Side-chain preferences of an antibody Fv against a DUF1653 protein

The target is a DUF1653 domain-containing protein from Bacillaceae, or possibly one domain of it: MDNKKVKIYRYYKGGIYLVTGKGKQTGTNEEMVIYEDAKGNTWIEPQSTFMADIEVCGVKVPRFEHLGNFYKSN

The starting antibody Fv is: VH: QVQLVQSGAEVKKPGASVKVSCKAFGYTFDGDIIHWVRQAPGQGLEWVGWIEFRHGVTNYAQKFQGRVTMTRDTSISTAYMELSRLRSDDTAVYYCARSPNDSSKSWALDYWGQGTMVTVSS VL: DIQMTQSPSSVSASVGDRVTIACRASQSIRSYLNWYQQRPGKAPQLLIYAASKLQSGVPSRFSGSGSGTDFTLTINSLQPEDFATYYCQQSRRLPLTFGGGTKLEIK

Modelled complex:
Amino acid sequence: MDNKKVKIYRYYKGGIYLVTGKGKQTGTNEEMVIYEDAKGNTWIEPQSTFMADIEVCGVKVPRFEHLGNFYKSN
Amino acid sequence: QVQLVQSGAEVKKPGASVKVSCKAFGYTFDGDIIHWVRQAPGQGLEWVGWIEFRHGVTNYAQKFQGRVTMTRDTSISTAYMELSRLRSDDTAVYYCARSPNDSSKSWALDYWGQGTMVTVSS
Amino acid sequence: DIQMTQSPSSVSASVGDRVTIACRASQSIRSYLNWYQQRPGKAPQLLIYAASKLQSGVPSRFSGSGSGTDFTLTINSLQPEDFATYYCQQSRRLPLTFGGGTKLEIK
């Protein structure tokens, strides 16, 4: 009941990132993703870039791979 | 140099609960992922679940869902695993192991605790 | 869940031999494959990560290869301390899963 659901992604180079929000950039109306790294820094980038595939050594992989919804533990 | 030290062996009766601790020495977990892996006598390795240390997010293997709780105390760099409604087939050595939350070793278990024997018998 | 199949389940070998252990995933895990060594009565230790990268402090006689679904651990010029059980483990998807292990015994 007091566990919050969070969306977790693995960056293609490794590491876990938590999506904390979404919003629109004023002026452009571009959808933006707000996320947090393991050190607690907040990052913002376009959803199109966040969800994109990239090429690593000739193989297309998701830049951020969705790991599912997780729950915070106290 | 990283060292993970686990709490001592436990003997429990069926239906009881056990709580195992895993404390980091030589560094602070801070954003690392702490896994719990068990090994029944003479058997292979079985992943129980994980906790990401900074945010406290968890994921458990389906067979343990509803019986296991993983927590941490950031102030003392300690992770915990509690397993409830114990049965005889929960008898195993329970390991904690770290994976760094960085790009080089995504979810490899590069440092292991010494293991905690949990024996469940009537 | 991704199932990991290890073969053989055991192998007998002599000091100086070359040993190869296979690991197969039920679906592609790209290069998210790790190898561990477990000596009797001890915790496992990481040998190889990302299919082929040697963990710090691991002797160069150990090597890993493969990608996708088929992976190999090779031990060149077997030493007495190499007699142990070896596990592969995938780290592409949760739950993390291990192979059944390969016990390497002295002949």

Binder residues carry H: for the heavy chain or L: for the light chain, and target residues have no prefix. Numbering runs sequentially along each chain. All structures here, and all verdicts on whether a change helps, harms or maintains binding, come from computation rather than measurement.

The site lies mostly on the target's strands. At the start, the heavy chain covers the hydrophobic V6, I8, I16, L18 and F70, and CDR-H2 pairs with the backbone of Y71 and S73 in an adjoining loop. The light chain meets the charged R10 and E65. Each variant is made from, and compared with, the best design so far, called the incumbent.

What happens with H:T58I and H:W107L?

Result: The variant scores far above the start and becomes the incumbent. H:I58 keeps the backbone hydrogen bond to Y71 and adds contact with S73. In CDR-H3, tryptophan spans R10, I16 and L67, whereas leucine rests only on I16. The smaller side chain may give H:S106 room for its new hydrogen bond to R10, though neither substitution is tested alone.

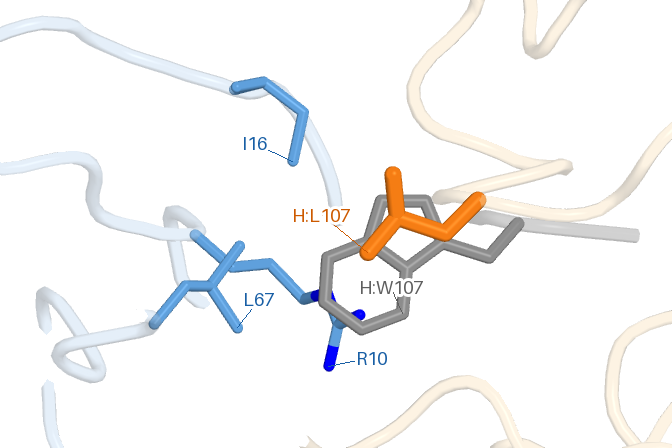
H:W107L beside R10, I16 and L67, with the old side chain gray, the new one orange and target residues blue. The close-ups each come from a single predicted structure, whose polar contacts are dashed; the discussion ignores those that don't recur across predictions.

How do H:W50E, H:R54D and H:L107Q fare?

Result: They are strongly disfavored by the calculation. In the incumbent, H:W50 covers F70, H:L107 touches I16, and H:R54 lies along K39 and G40 while bonding to the A38 backbone. The variant cannot be placed reliably, so its contacts are unknown. Polar groups may suit the hydrophobic surface poorly, and aspartate may be repelled by E36 and D37.

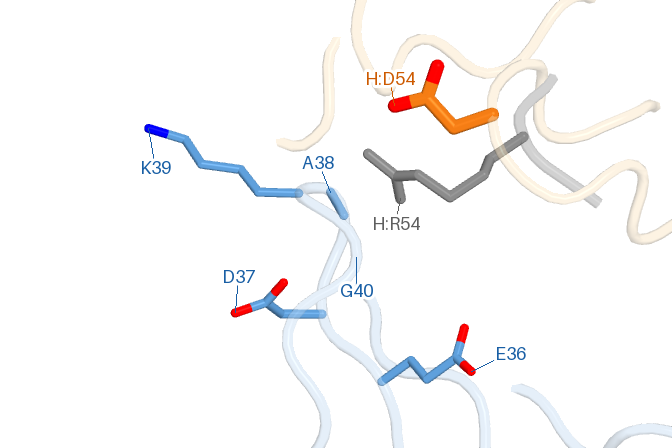
H:R54D with the target stretch from E36 to G40.

What is the effect of H:G56N with H:S106N?

Result: The pair is predicted to be deleterious. H:N56 retains glycine's backbone pairing with S73 and adds further contact there, but framework residue H:M70 loses its bond to S73. H:N106 only grazes R10 and G14, where serine forms hydrogen bonds. A small hydroxyl may fit this spot better than a longer amide.

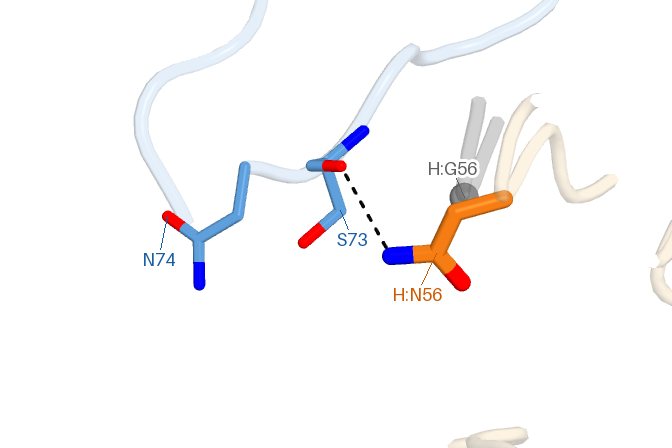
H:G56N next to S73 and N74.

Where do H:S103Q and H:L107F rank?

Result: This variant scores below the incumbent. Glutamine leans on K13 but gives up serine's bond to that residue's backbone. Phenylalanine reaches L67 as well as I16, while H:S106 loses its bond to R10. That bond is also absent with the starting tryptophan, suggesting that a ring at H:107 disturbs its neighbor.

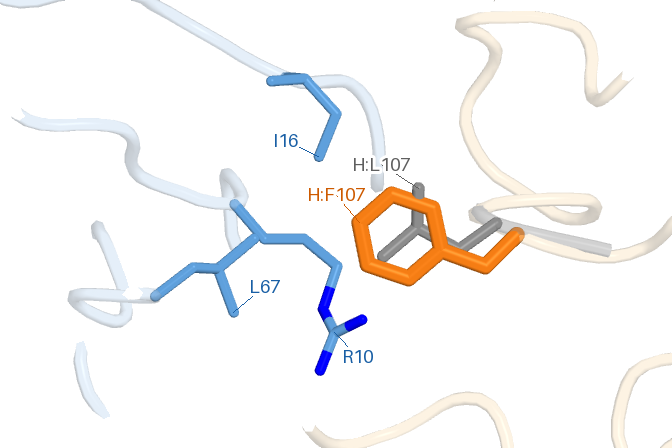
H:L107F among R10, I16 and L67.

What follows from H:I33Y, H:I58H and H:N101G?

Result: The set is predicted to stabilize the complex greatly, and all three are carried forward. H:Y33 adds F70 to the existing I16 contact. Histidine, both flat and polar, lies along Y71, K72 and S73 and bonds further to the Y71 backbone. H:G101 trades asparagine's A38 contact for backbone pairing with I16, perhaps because glycine lets the loop approach closely. The individual contributions cannot be separated.

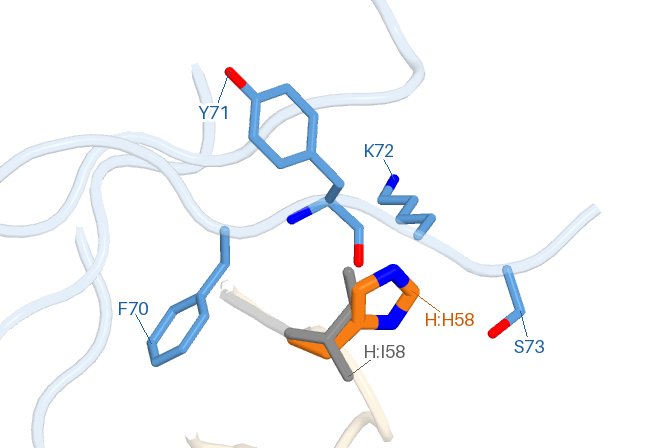
H:I58H alongside F70, Y71, K72 and S73.

How does the model treat H:Y33R with L:R92Y?

Result: By the model, the variant is much less likely to bind. H:R33 keeps I16 but loses F70. L:Y92 preserves the backbone bond to R10 but cannot replace arginine's salt bridge to E65. Removing a positive charge near R10 apparently does not make up for these losses.

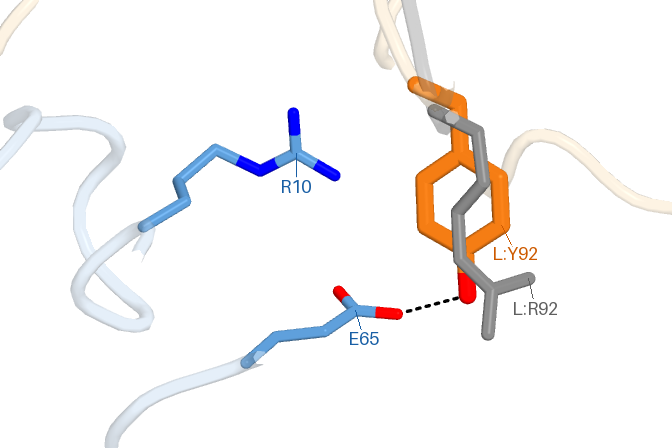
L:R92Y near R10 and E65.

What do H:E52V, H:H58E and L:S91W do together?

Result: They score far below the incumbent. Valine makes no lasting contact where glutamate reaches L18 and F70. H:E58 hydrogen-bonds to Y71 and S73 but lacks histidine's broad contact along that loop. L:W91 keeps the backbone bond to R10 and adds bulk against R10 and G14, seemingly too little compensation for the lost packing.

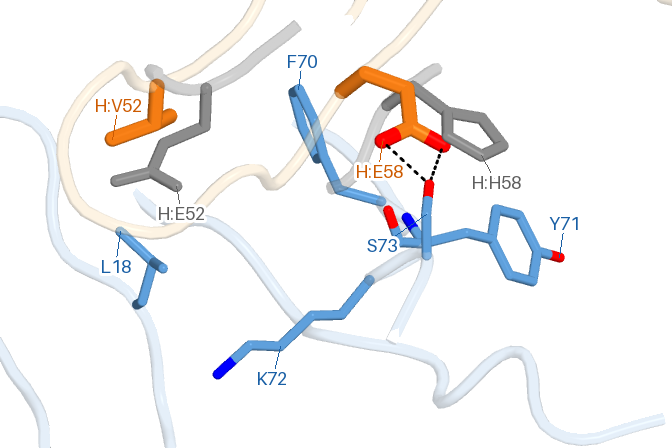
H:H58E and H:E52V with L18 and the stretch from F70 to S73.

And what of H:E52W, H:R54Q and H:H58I?

Result: The calculation strongly disfavors them. Tryptophan spreads over I8, I16, Y17, L18 and A38, but H:52 and H:Y33 both lose F70. Glutamine drops arginine's bond to the A38 backbone, and isoleucine gives up K72 and histidine's extra bond to Y71. The large ring may gain its contacts at its neighbors' expense.

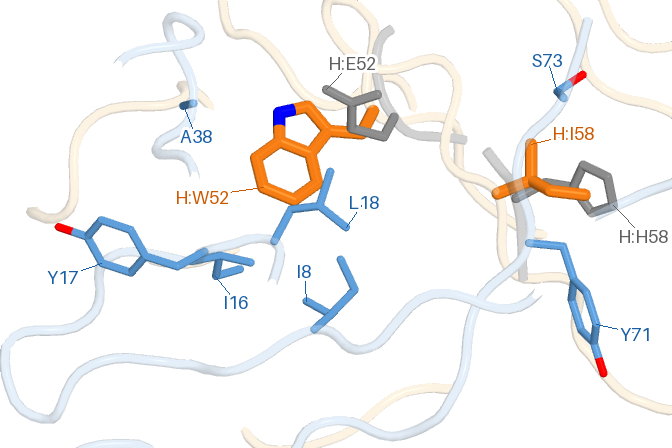
H:E52W and H:H58I with I8, I16, L18, A38, Y71 and S73.

How do H:W50V and H:G101Y compare with the incumbent?

Result: They are predicted to destabilize the complex. Valine still touches F70 but lacks tryptophan's reach to I8. H:Y101 retains the I16 backbone pairing and adds A38, yet H:S103 and H:S106 lose their hold on G15. Thinner hydrophobic cover or a displaced CDR-H3 could be responsible.

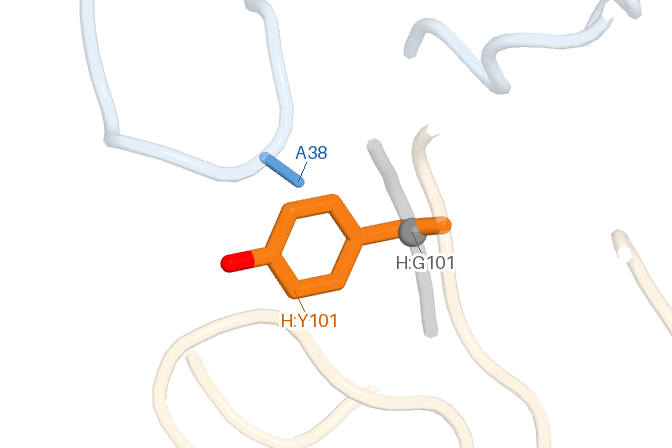
H:G101Y beside A38.

What comes of H:Y33M with H:S106Q?

Result: The variant scores below the incumbent. Methionine retains I16 but not F70. Glutamine exchanges serine's contacts on G15 and I16 for R10 and G14, hydrogen-bonding to R10 and the Y11 backbone. These polar gains may not repay the lost packing, which includes H:W50 against I8.

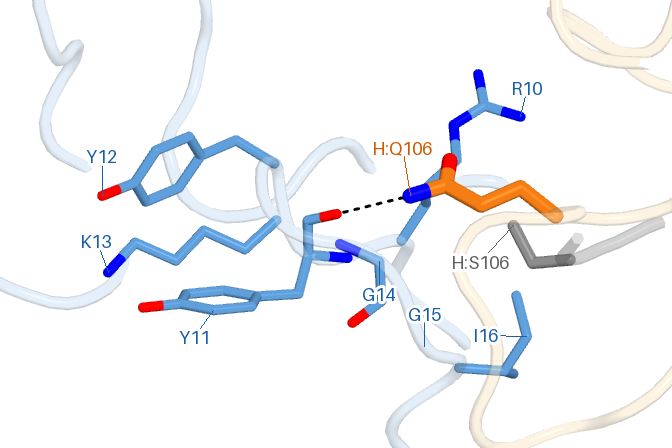
H:S106Q with the target stretch from R10 to I16.

Do H:Y33V and L:R30F alter the prediction?

Result: The pair is predicted to be deleterious. Valine only brushes I16, where tyrosine covers both I16 and F70. L:F30 keeps V61 and adds V59, and it removes a like charge near R10, but it forfeits the E65 salt bridge. Either the shorter side chain or the missing charge pair could account for the decline.

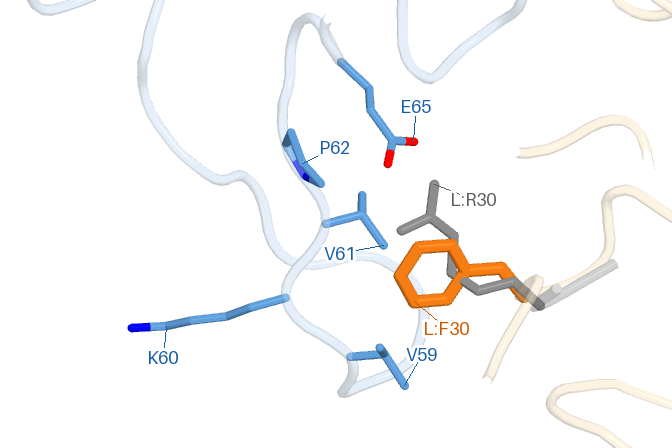
L:R30F near V59, V61 and E65.

What is the verdict on H:E52Y, H:N59V and H:L107W?

Result: Binding is much less likely, by the model. H:Y52 keeps L18 but loses F70, as does H:Y33. H:V59 stays on F70 without asparagine's bond to the N69 backbone. Tryptophan settles on L67, which leucine only skims. As with tryptophan at H:52, a ring there may upset the packing around F70.

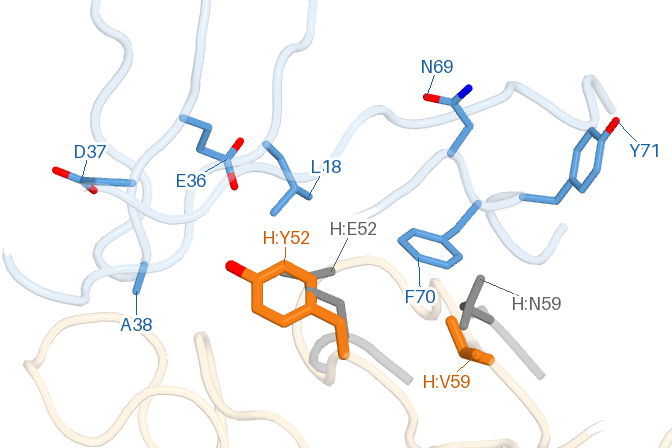
H:E52Y and H:N59V with L18, A38, N69 and F70.

How does the design respond to H:G31A and L:Y32R?

Result: It scores far below the incumbent. Alanine firms up a faint contact with A38. L:Y32 lies against R10 and hydrogen-bonds to it, whereas arginine loses that bond and brings a positive charge alongside. L:R92 also loses its backbone bond to R10. Repulsion is the likeliest explanation, although it is not isolated.

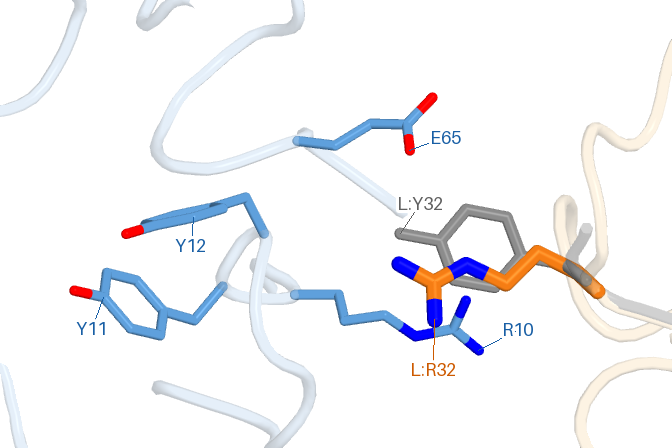
L:Y32R beside R10, Y11, Y12 and E65.

Where do H:Y33I and H:E52I stand?

Result: The pair is favored by the calculation and gives the new incumbent. H:33 returns to its starting isoleucine and keeps I16, while H:I52 keeps L18. Both lose F70, and H:R54 shifts its backbone partner from A38 to K39. The contacts alone do not explain the gain. Isoleucine may avoid burying glutamate's charge while reaching farther than valine and crowding less than a ring.

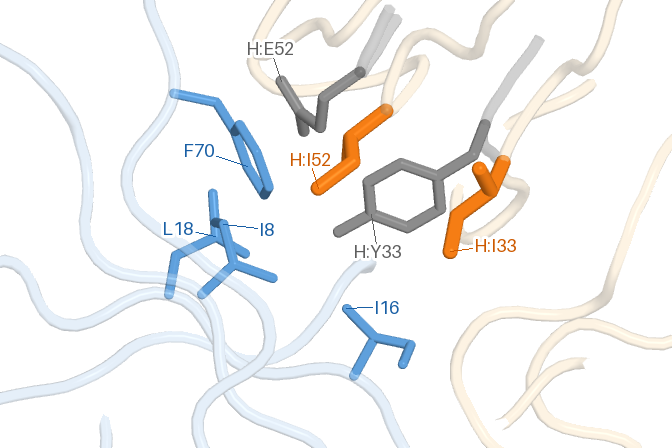
H:E52I and H:Y33I with I8, I16, L18 and F70.

What happens with H:G101F, H:S106T and L:L94I?

Result: They are predicted to destabilize the complex severely. Phenylalanine touches K39 but loses glycine's backbone pairing with I16. Threonine has no persistent contact, where serine bonds to the G14 backbone. L:I94 stays on F70 as leucine does, so the damage probably lies in CDR-H3.

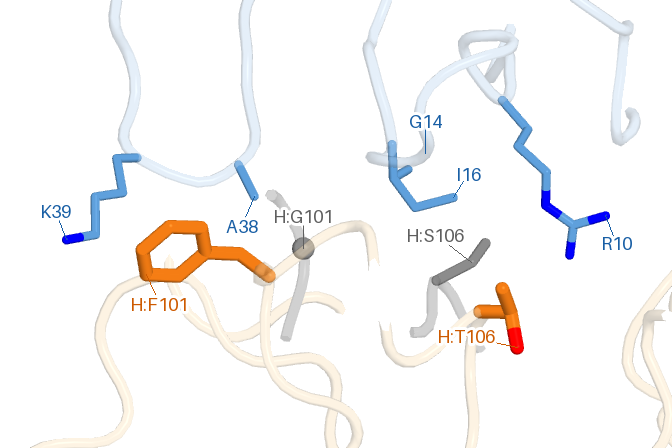
H:S106T and H:G101F with R10, G14, I16, A38 and K39.

What effect do H:H58I, H:P100A and H:S104P have?

Result: They are predicted to be roughly neutral, and the incumbent stays. H:I58 retains the Y71 backbone pairing and touches S73, but sheds histidine's other contacts. H:100 has no stable contact in either form, and H:104 remains marginal, near K13. The backbone pairing may matter more than histidine's extra contacts, unless the CDR-H3 substitutions offset a loss.

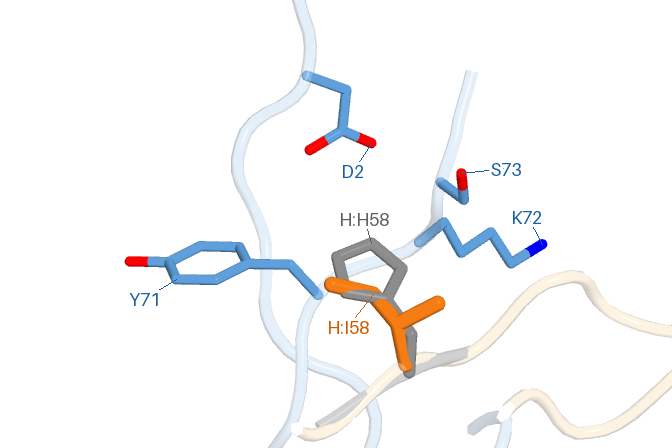
H:H58I alongside Y71, K72 and S73.

How do H:D30Y and H:V57F fare?

Result: The calculation disfavors them heavily. Tyrosine rests on K39, which aspartate scarcely reaches. H:V57 nestles among V6, I8, L18, F70 and K72; phenylalanine gains Y71 but loses I8, while H:I52 comes off L18 and H:R54 off K39. The ring is plausibly too large for a space that valine already fills.

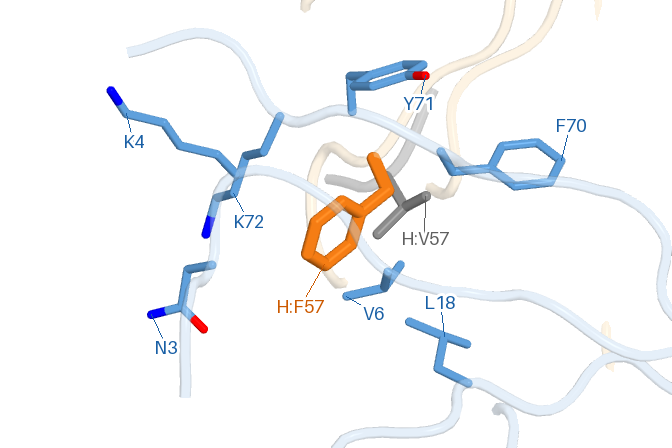
H:V57F among V6, L18, F70, Y71 and K72.

What follows from H:N59P, H:G101Q and H:S103T?

Result: The variant scores far below the incumbent. Proline adds I8 to the F70 contact, but H:W50 loses F70 and H:G56 its pairing with S73. Glutamine touches G15, I16 and A38, replacing glycine's backbone bond to I16 with a side-chain bond. Threonine pairs with the K13 backbone, where serine hardly engages. Despite these additions, proline may distort CDR-H2, and glutamine may hold CDR-H3 away from the strand.

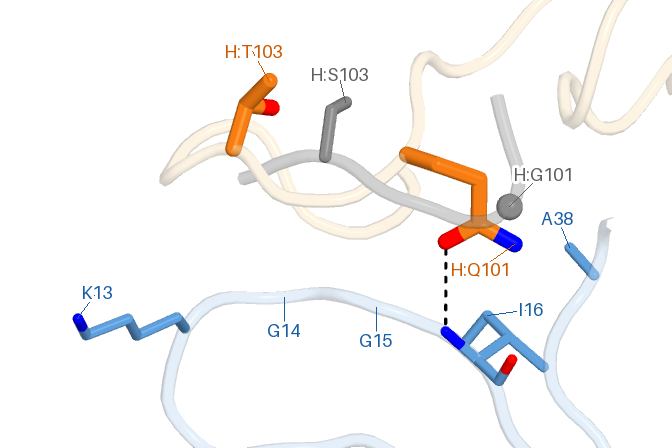
H:G101Q and H:S103T with K13, G14, G15, I16 and A38.

The best design overall carries H:E52I, H:T58H, H:N101G and H:W107L relative to the start. It scores far above the start, and its interface is predicted with confidence.

Its sequence is: VH: QVQLVQSGAEVKKPGASVKVSCKAFGYTFDGDIIHWVRQAPGQGLEWVGWIIFRHGVHNYAQKFQGRVTMTRDTSISTAYMELSRLRSDDTAVYYCARSPGDSSKSLALDYWGQGTMVTVSS VL: DIQMTQSPSSVSASVGDRVTIACRASQSIRSYLNWYQQRPGKAPQLLIYAASKLQSGVPSRFSGSGSGTDFTLTINSLQPEDFATYYCQQSRRLPLTFGGGTKLEIK

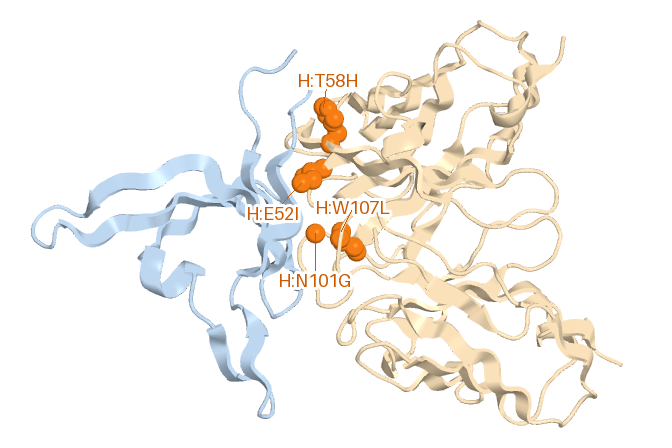
The whole final complex, with the target pale blue, the binder pale orange and side chains that differ from the start as orange spheres.

What does this target want from a binder? Because the substitutions come in groups, preferences at single positions are inferences. The predictions favor closely fitted hydrophobic cover: H:I33 and H:L107 on I16, H:I52 on L18, H:V57 among V6, I8 and L18, and H:W50 and L:L94 on F70. They also favor backbone pairing, from H:G56 and H:58 to S73 and Y71, and from H:G101 to I16. Histidine or isoleucine can serve at H:58, while CDR-H3 does best with glycine at H:101 and serine at H:106.

Around the polar rim, the favored design has H:R54 along K39 and G40, H:H55 bonded to E36, H:D102 paired with K39, L:Y32 against R10, and L:R30 and L:R92 bridging to E65. The predictions argue against giving up those E65 bridges, placing a positive charge at L:32, making H:50 and H:107 polar, enlarging H:101 or H:106, and putting aromatic rings at H:52, H:57 or H:107, even where a larger side chain touches more of the target.